Client: My target is a TetR family transcriptional regulator from Alphaproteobacteria, possibly just one domain of it.

Target sequence: MTEIATRAGASIGSLYQYYPTKELIAAEVHAEYLEELDQALAGLGTESLTPAAMSDALFDTLTAFLARYPAFPTLAARRDIETSRKLASRARLEESLEQSLASTRPRLPPAVMPGLAVMVLQQIKMVVALEASGREEDRHAIDHIRTMVRRYLVPD

My starting design, a 76-residue minibinder: SRAEELRIIKALLEGDDPAMMIIARRVAARRLERARRSGGSSEEVREAEAKLVAILEEFRDLAPDLREELADEDSD

Structure prediction before any mutation:
Amino acid sequence: MTEIATRAGASIGSLYQYYPTKELIAAEVHAEYLEELDQALAGLGTESLTPAAMSDALFDTLTAFLARYPAFPTLAARRDIETSRKLASRARLEESLEQSLASTRPRLPPAVMPGLAVMVLQQIKMVVALEASGREEDRHAIDHIRTMVRRYLVPD
Amino acid sequence: SRAEELRIIKALLEGDDPAMMIIARRVAARRLERARRSGGSSEEVREAEAKLVAILEEFRDLAPDLREELADEDSD
């Protein structure tokens, strides 16, 4: 405590740089949750999963994440939270999804890969938004989203 | 607890100053811990320390009872 205060005390002007508002704090919490999700999704890319297993693992990972962090849908629904941090986190998630989707064995057809990570990320965002409502019909919609993505990745 | 965290996050979003300070302290502490684990003397560690100090100074001025409550949590 005393050592920390001494090291920062010489920069009294920096208090205003580091003094958080509720919007900045909420954005920091949201970013921390997104980093946890990103790490879990990126880990799937090291497993050489089939396309079916990858689809299941993506949605299982998301379900476990939402169970662990029930405040995440509430934070994600807020429009007044700083968007610059969200943009960076979304780009990182998109990159992780692209790498994981590219890692499947057998590989997905090259014609399917353009825009695929963007599409999957949008489905994840929709699942999060539906989870925030708590309505039973929205839980059924989540099941349909999972089925649609799985069938897209594993055509006949 | 998960229920308590959800309640505090909702209070933060409604503008509750005690919730804001509790969460800010926890975020700053987590950032400092993460920075120390990854390297030690980096600029990242210095910046995380400065954020935590700024938050603790704010507690001193605005909420003495809240500072005492946070000190009890640090004993874990």

How does it sit?

Consultant: All structures and binding outcomes here come from computer prediction, not from experiment. The binder's first helix lays Leu6, Ile9, Leu12 and Leu13 against a largely nonpolar target surface that includes Ile25, Ala26, Ala71 and Leu75. Its second helix covers target Ile25 with Met20, Ile23 and Ala24, then pairs Arg30 and Arg34 with target Glu32 and Glu35. From the third helix, Lys51 rests on target Tyr18. This design is our parent sequence until a mutant outranks it.

Client: What does Leu13Ala do to the binder?

Consultant: It ranks far worse. Leu13, in the first helix, packs against target Leu75, and with alanine there is no reliable bound arrangement. A methyl group probably leaves too much of that surface uncovered.

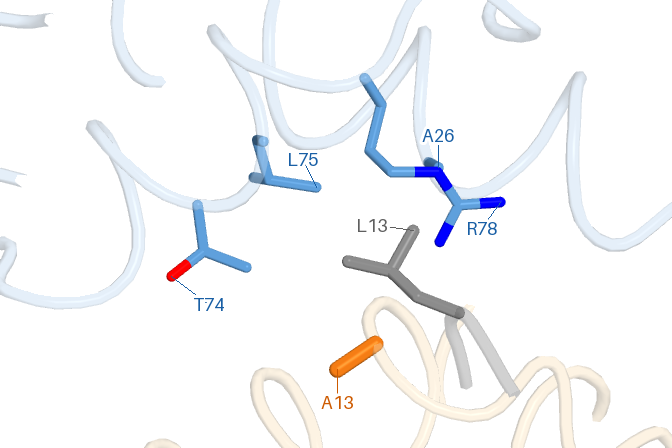
Leu13Ala is overlaid on the parent's pose near target Ala26, Leu75 and Arg78, with the old side chain gray, the new one orange and target residues blue. Only one of the repeated predictions is pictured each time, with dashes for its possible hydrogen bonds; the text follows the consensus of the predictions, so the two can differ.

Client: And Arg31Leu?

Consultant: That is predicted to be very harmful. Arg31, in the second helix, lies near target Arg85, so removing its charge might seem a relief, yet the mutant has no convincing placement. The contacts don't explain this, though arginine may suit the acidic target residues nearby.

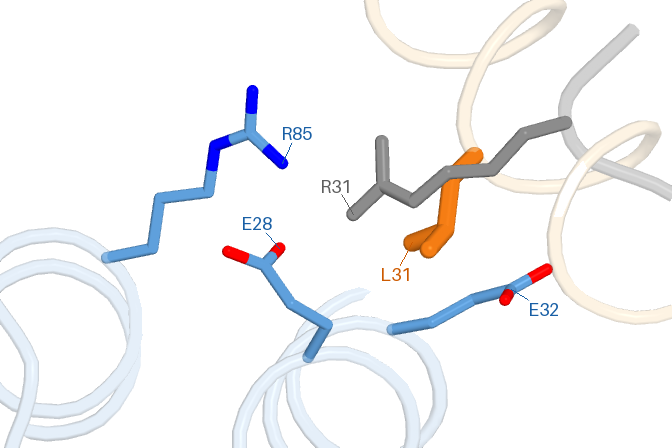
Arg31Leu is shown with target Glu28, Glu32 and Arg85.

Client: How does Ile23His fare?

Consultant: Far worse than the parent sequence. Ile23 helps cover target Ile25, and with histidine the docking becomes uncertain. A polar ring is presumably a poor partner for that greasy side chain.

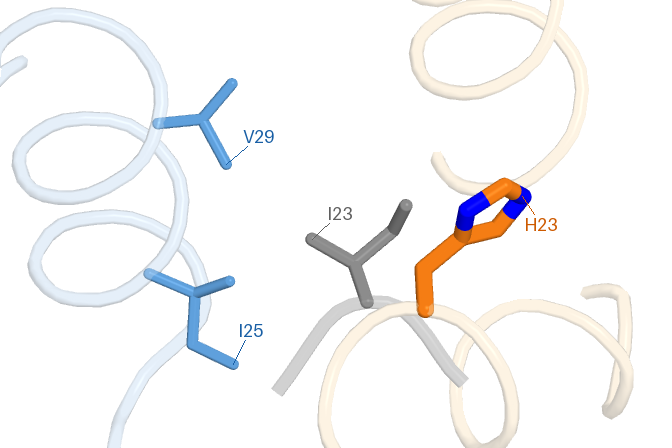
Ile23His is overlaid on the parent's pose beside target Ile25 and Val29.

Client: What about Ala24Lys + Glu58Tyr?

Consultant: The pair ranks much worse. Ala24 sits against target Ile25, while Glu58, in the third helix, has no lasting contact. The mutant finds no dependable pose. A long, charged lysine may crowd Ile25, but the two changes can't be judged separately.

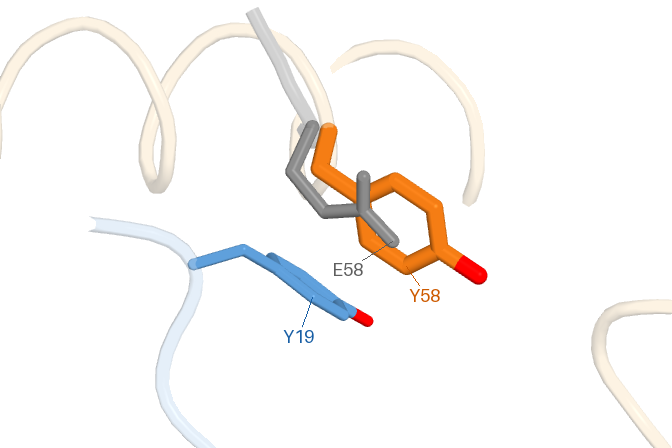
Glu58Tyr is overlaid on the parent's pose near target Tyr19.

Client: Does Arg36Ile matter?

Consultant: It is predicted to be harmless, with no gain either. Neither side chain at this second-helix position engages the target consistently, which likely explains why the charge can go.

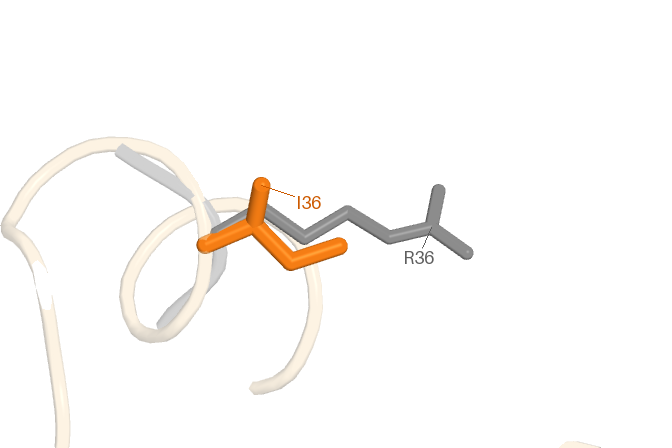
Arg36Ile is shown with the parent laid onto the mutant's pose and no target residue close enough to draw.

Client: What happens with Glu5Pro?

Consultant: The ranking falls steeply. Glu5 hydrogen-bonds to target Tyr33, and the proline mutant can't be placed with confidence. Proline cannot make that side-chain bond and may also distort the first helix.

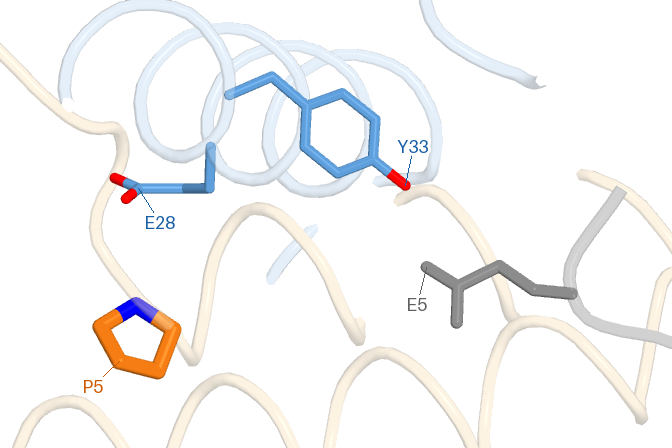
Glu5Pro is overlaid on the parent's pose with target Glu28 and Tyr33.

Client: And Leu56Tyr?

Consultant: It ranks about level, so the parent sequence stands. This third-helix position makes no regular target contact with either residue, so the ring seems to add nothing.

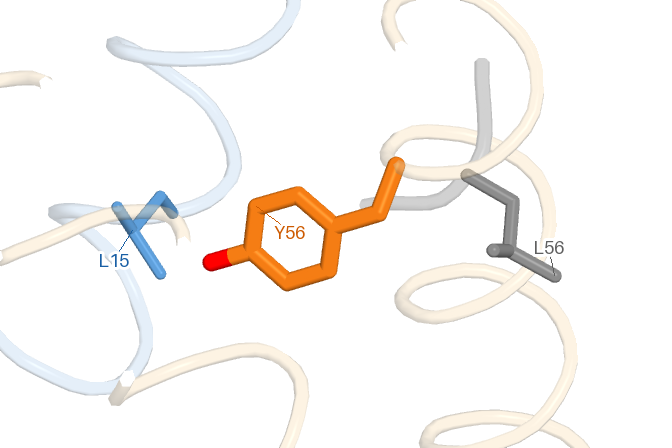
Leu56Tyr is shown near target Leu15, with the parent laid onto the mutant's pose.

Client: How about Leu12Ser + Glu47Lys?

Consultant: Together they are predicted to be very harmful. Leu12 nestles against target Lys22, Ile25 and Ala26, whereas Glu47, in the third helix, has no stable partner. No clear binding mode remains. Small, polar serine is the likelier cause, though the charge reversal could contribute.

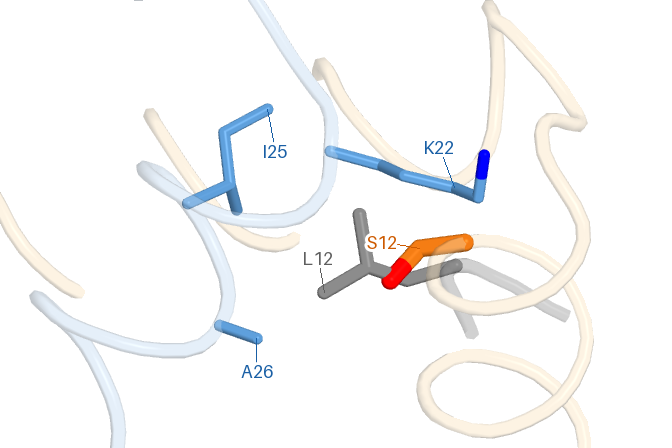
Leu12Ser is shown against target Lys22, Ile25 and Ala26.

Client: What does Met20Asp give?

Consultant: A mutant that ranks far worse. Met20 lies across target Lys22 and Ile25, and with aspartate the fit is no longer credible. Despite the nearby lysine, this spot appears to need nonpolar reach more than a negative charge.

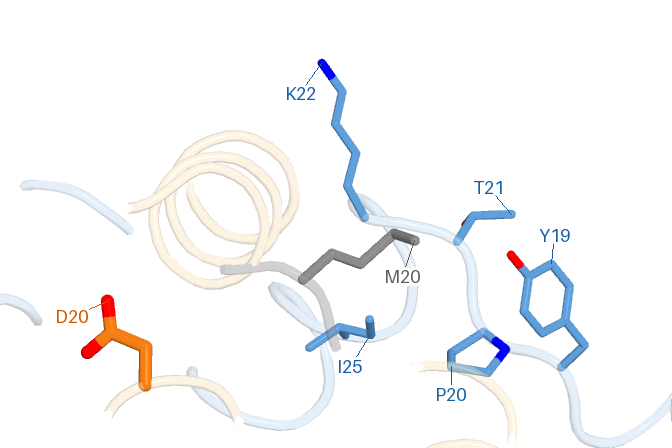
Met20Asp is overlaid on the parent's pose among target Pro20, Thr21, Lys22 and Ile25.

Client: And Leu12Trp + Ala54Gly?

Consultant: This ranks well below the parent sequence, a large drop. In place of Leu12 on target Lys22, Ile25 and Ala26, and Ala54 grazing target Tyr18, there is only an uncertain pose. Tryptophan may be too bulky, or glycine may loosen the third helix.

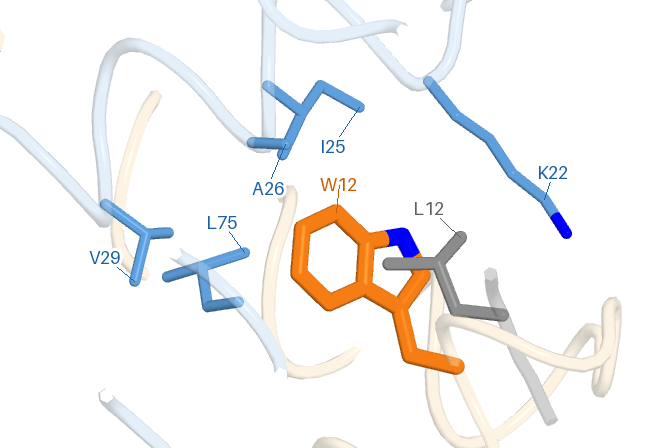
Leu12Trp is shown with target Lys22, Ile25, Ala26, Val29 and Leu75.

Client: What about Arg2Gly + Leu12Met?

Consultant: This mutant ranks better and becomes the parent sequence. Met12 keeps leucine's three partners, target Lys22, Ile25 and Ala26. Arg2 hydrogen-bonds to the target's Ala67 backbone and leans on its Pro70, while glycine only brushes Pro70 and Arg68. Binder Leu13 also leaves target Leu75. Flexible methionine may fit more comfortably, but the contacts show no obvious gain, and neither change can take the credit alone.

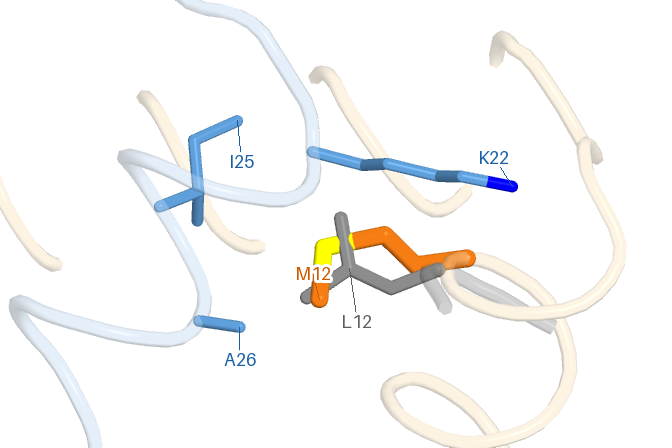
Leu12Met is shown against target Lys22, Ile25 and Ala26.

Client: From there, what does Leu6Ala do?

Consultant: It is predicted to be helpful, and we carry it forward. Alanine touches target Pro70 and Ala71 just as leucine does, but the binder shifts and its Met20 picks up target Thr21. Perhaps the smaller side chain lets the first helix settle more favorably.

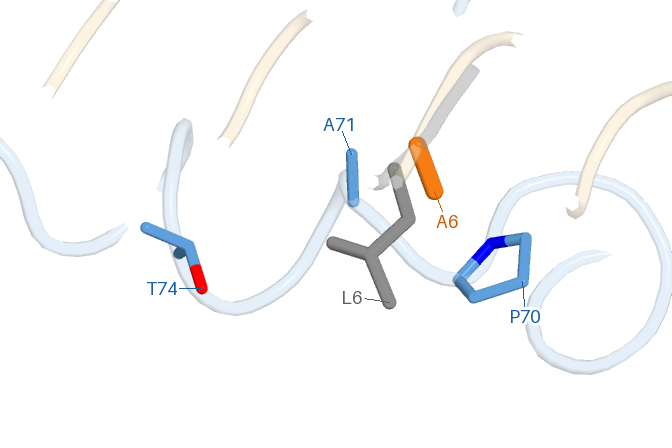
Leu6Ala is shown beside target Pro70, Ala71 and Thr74.

Client: And Asp65Glu?

Consultant: The ranking is essentially unchanged, and we keep aspartate. The pose moves, but neither acid at this fourth-helix position holds on to the target.

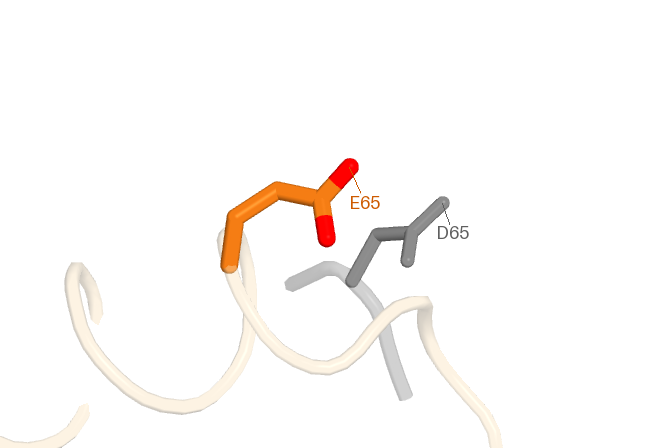
Asp65Glu is shown with the parent laid onto the mutant's pose and no target residue within drawing range.

Client: How does Glu5Met + Arg34Lys compare?

Consultant: It ranks worse. Met5 only skims target Tyr33, losing glutamate's hydrogen bond, although Lys34 forms a salt bridge with target Glu35, which Arg34 by now hardly reaches. The binder slides toward target Ile12, Leu15 and Tyr16 and gives up contacts on target Thr21, Ile25 and Tyr19. The lost hydrogen bond is a plausible cause, consistent with Glu5Pro, but it isn't isolated.

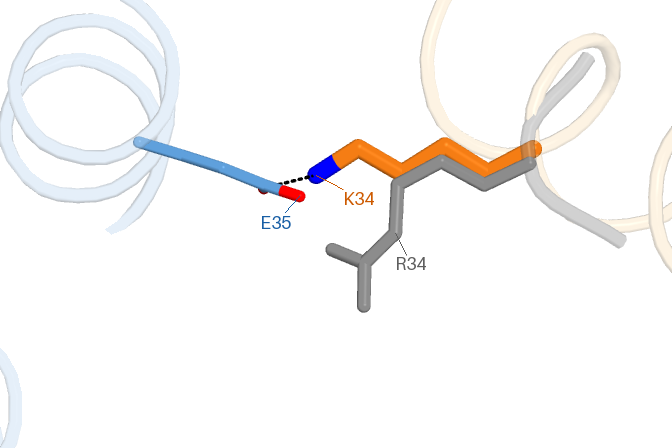
Arg34Lys is shown with target Glu35, the parent laid onto the mutant's pose.

Client: What about Arg30Phe?

Consultant: The change is predicted to be harmful. Arg30 forms a salt bridge with target Glu32, while phenylalanine merely rests against it. The binder shifts and its Arg34 pairs with target Glu35, apparently too little to make up for leaving Glu32 beside an uncharged ring.

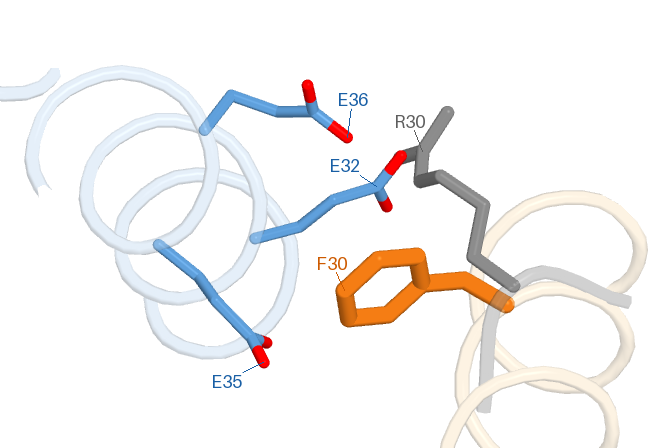
Arg30Phe is shown near target Glu32, Glu35 and Glu36, the parent laid onto the mutant's pose.

Client: And Arg26Tyr?

Consultant: It ranks worse. Neither residue at this second-helix position has a persistent target contact, so the effect looks indirect. The binder moves, adding packing on target Val29, Glu32 and Glu35, but its Met12 leaves target Lys22 and its Arg30 loses the bridge to target Glu32. Those losses may outweigh the gains.

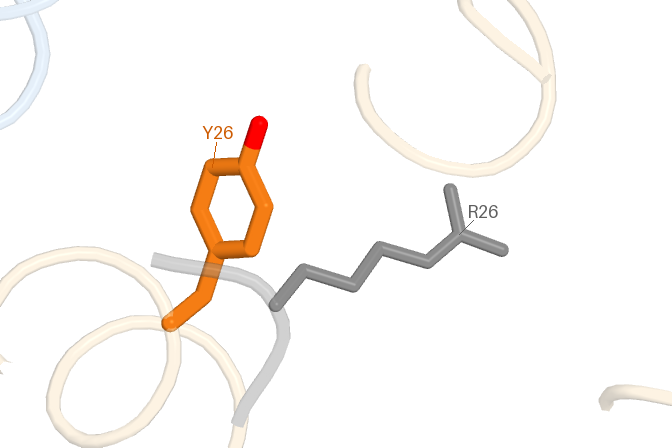
Arg26Tyr is shown with no target residue near enough to draw.

Client: What does Leu13Phe do?

Consultant: It is predicted to be harmless but no better, so leucine stays. Leu13 now packs on target Arg78 and makes a backbone hydrogen bond to target Lys22. Phenylalanine spreads over target Lys22, Ala26, Leu75 and Arg78, while binder Ile9 loses target Ala71 and binder Met12 loses target Ala26. That looks like an even trade. Taken with Leu13Ala, it suggests the position needs nonpolar bulk but tolerates different shapes.

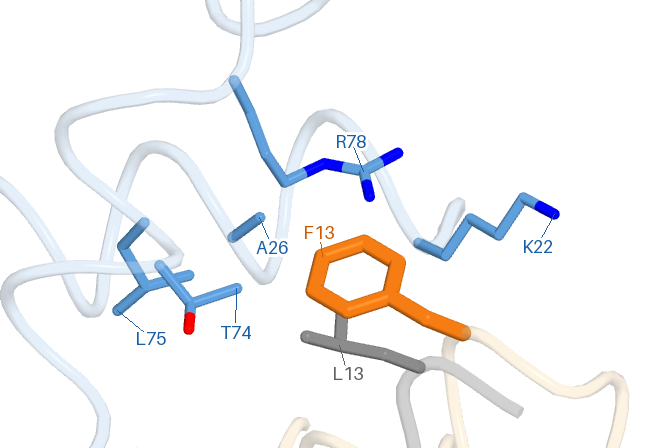
Leu13Phe is shown among target Lys22, Ala26, Leu75 and Arg78.

Client: How about Met12Val + Lys51Tyr?

Consultant: That combination ranks far worse. Valine makes only glancing contact with target Lys22 and Ile25 and misses Ala26, all of which methionine covers. Tyr51 abandons lysine's contact with target Tyr18 and just grazes target Glu28. Binder Ile9 gains target Leu75, but two contact points weaken at once, and either could be responsible.

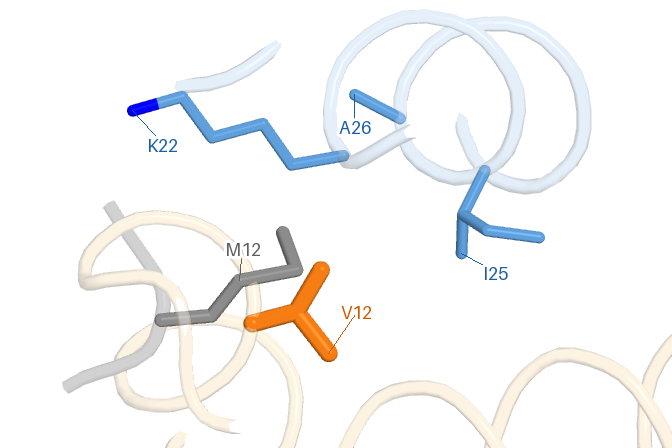
Met12Val is shown against target Lys22, Ile25 and Ala26.

Client: And Ala28Arg?

Consultant: It ranks better and becomes the parent sequence. Alanine at this second-helix position has no firm contact, but arginine reaches a salt bridge with target Glu28 and a hydrogen bond to the backbone of target Tyr18. As the pose adjusts, binder Val27 meets target Val29, and binder Arg31 and Arg34 both pair with target Glu35. A long, positive side chain seems well matched to this acidic face.

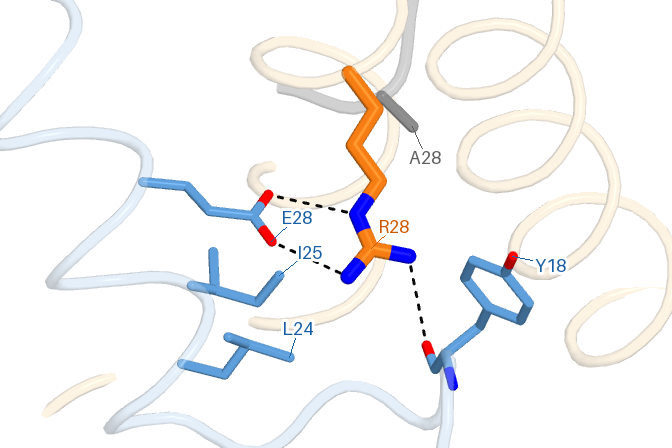
Ala28Arg is shown with target Tyr18, Leu24, Ile25 and Glu28.

Client: Which design is best overall?

Consultant: That one, carrying Arg2Gly + Leu6Ala + Leu12Met + Ala28Arg. It ranks far better than the start, and its interface is predicted with confidence.

Its sequence: SGAEEARIIKAMLEGDDPAMMIIARRVRARRLERARRSGGSSEEVREAEAKLVAILEEFRDLAPDLREELADEDSD

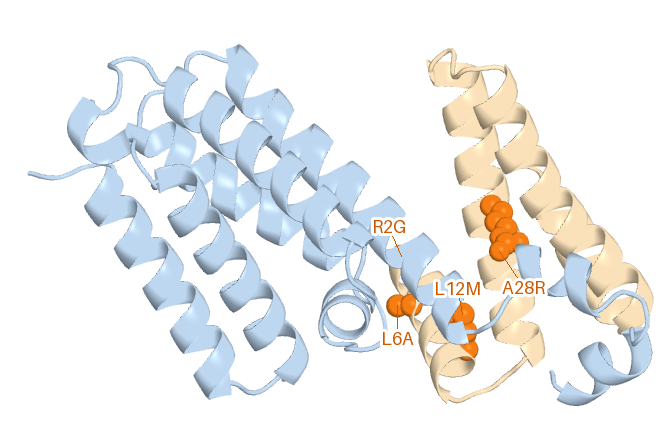
The whole final complex shows the target in pale blue and the binder in pale orange, with side chains that differ from the start as orange spheres.

Client: So what does this target want from a binder?

Consultant: The predictions favor nonpolar cover around target Lys22, Ile25 and Ala26, supplied by binder Met12, Leu13, Met20, Ile23 and Ala24. Position 12 appears to suit leucine or methionine, although every change there comes with a second one. Position 13 accepts leucine or phenylalanine, while position 6, against target Pro70 and Ala71, does better with alanine than leucine.

They also favor positive charge along the target's acidic helix, with binder Arg28 on Glu28, Arg30 on Glu32, and Arg31 and Arg34 on Glu35. At the edges, the best design keeps Glu5 bonded to target Tyr33 and Lys51 against target Tyr18.

The predictions argue against polar or charged residues over target Ile25, alanine at binder position 13, proline at 5, and hydrophobic replacements for Arg30 or Arg31. The changes at binder positions 36, 56 and 65 make little difference, but Arg26Tyr warns that even a residue with no lasting contact can affect predicted binding.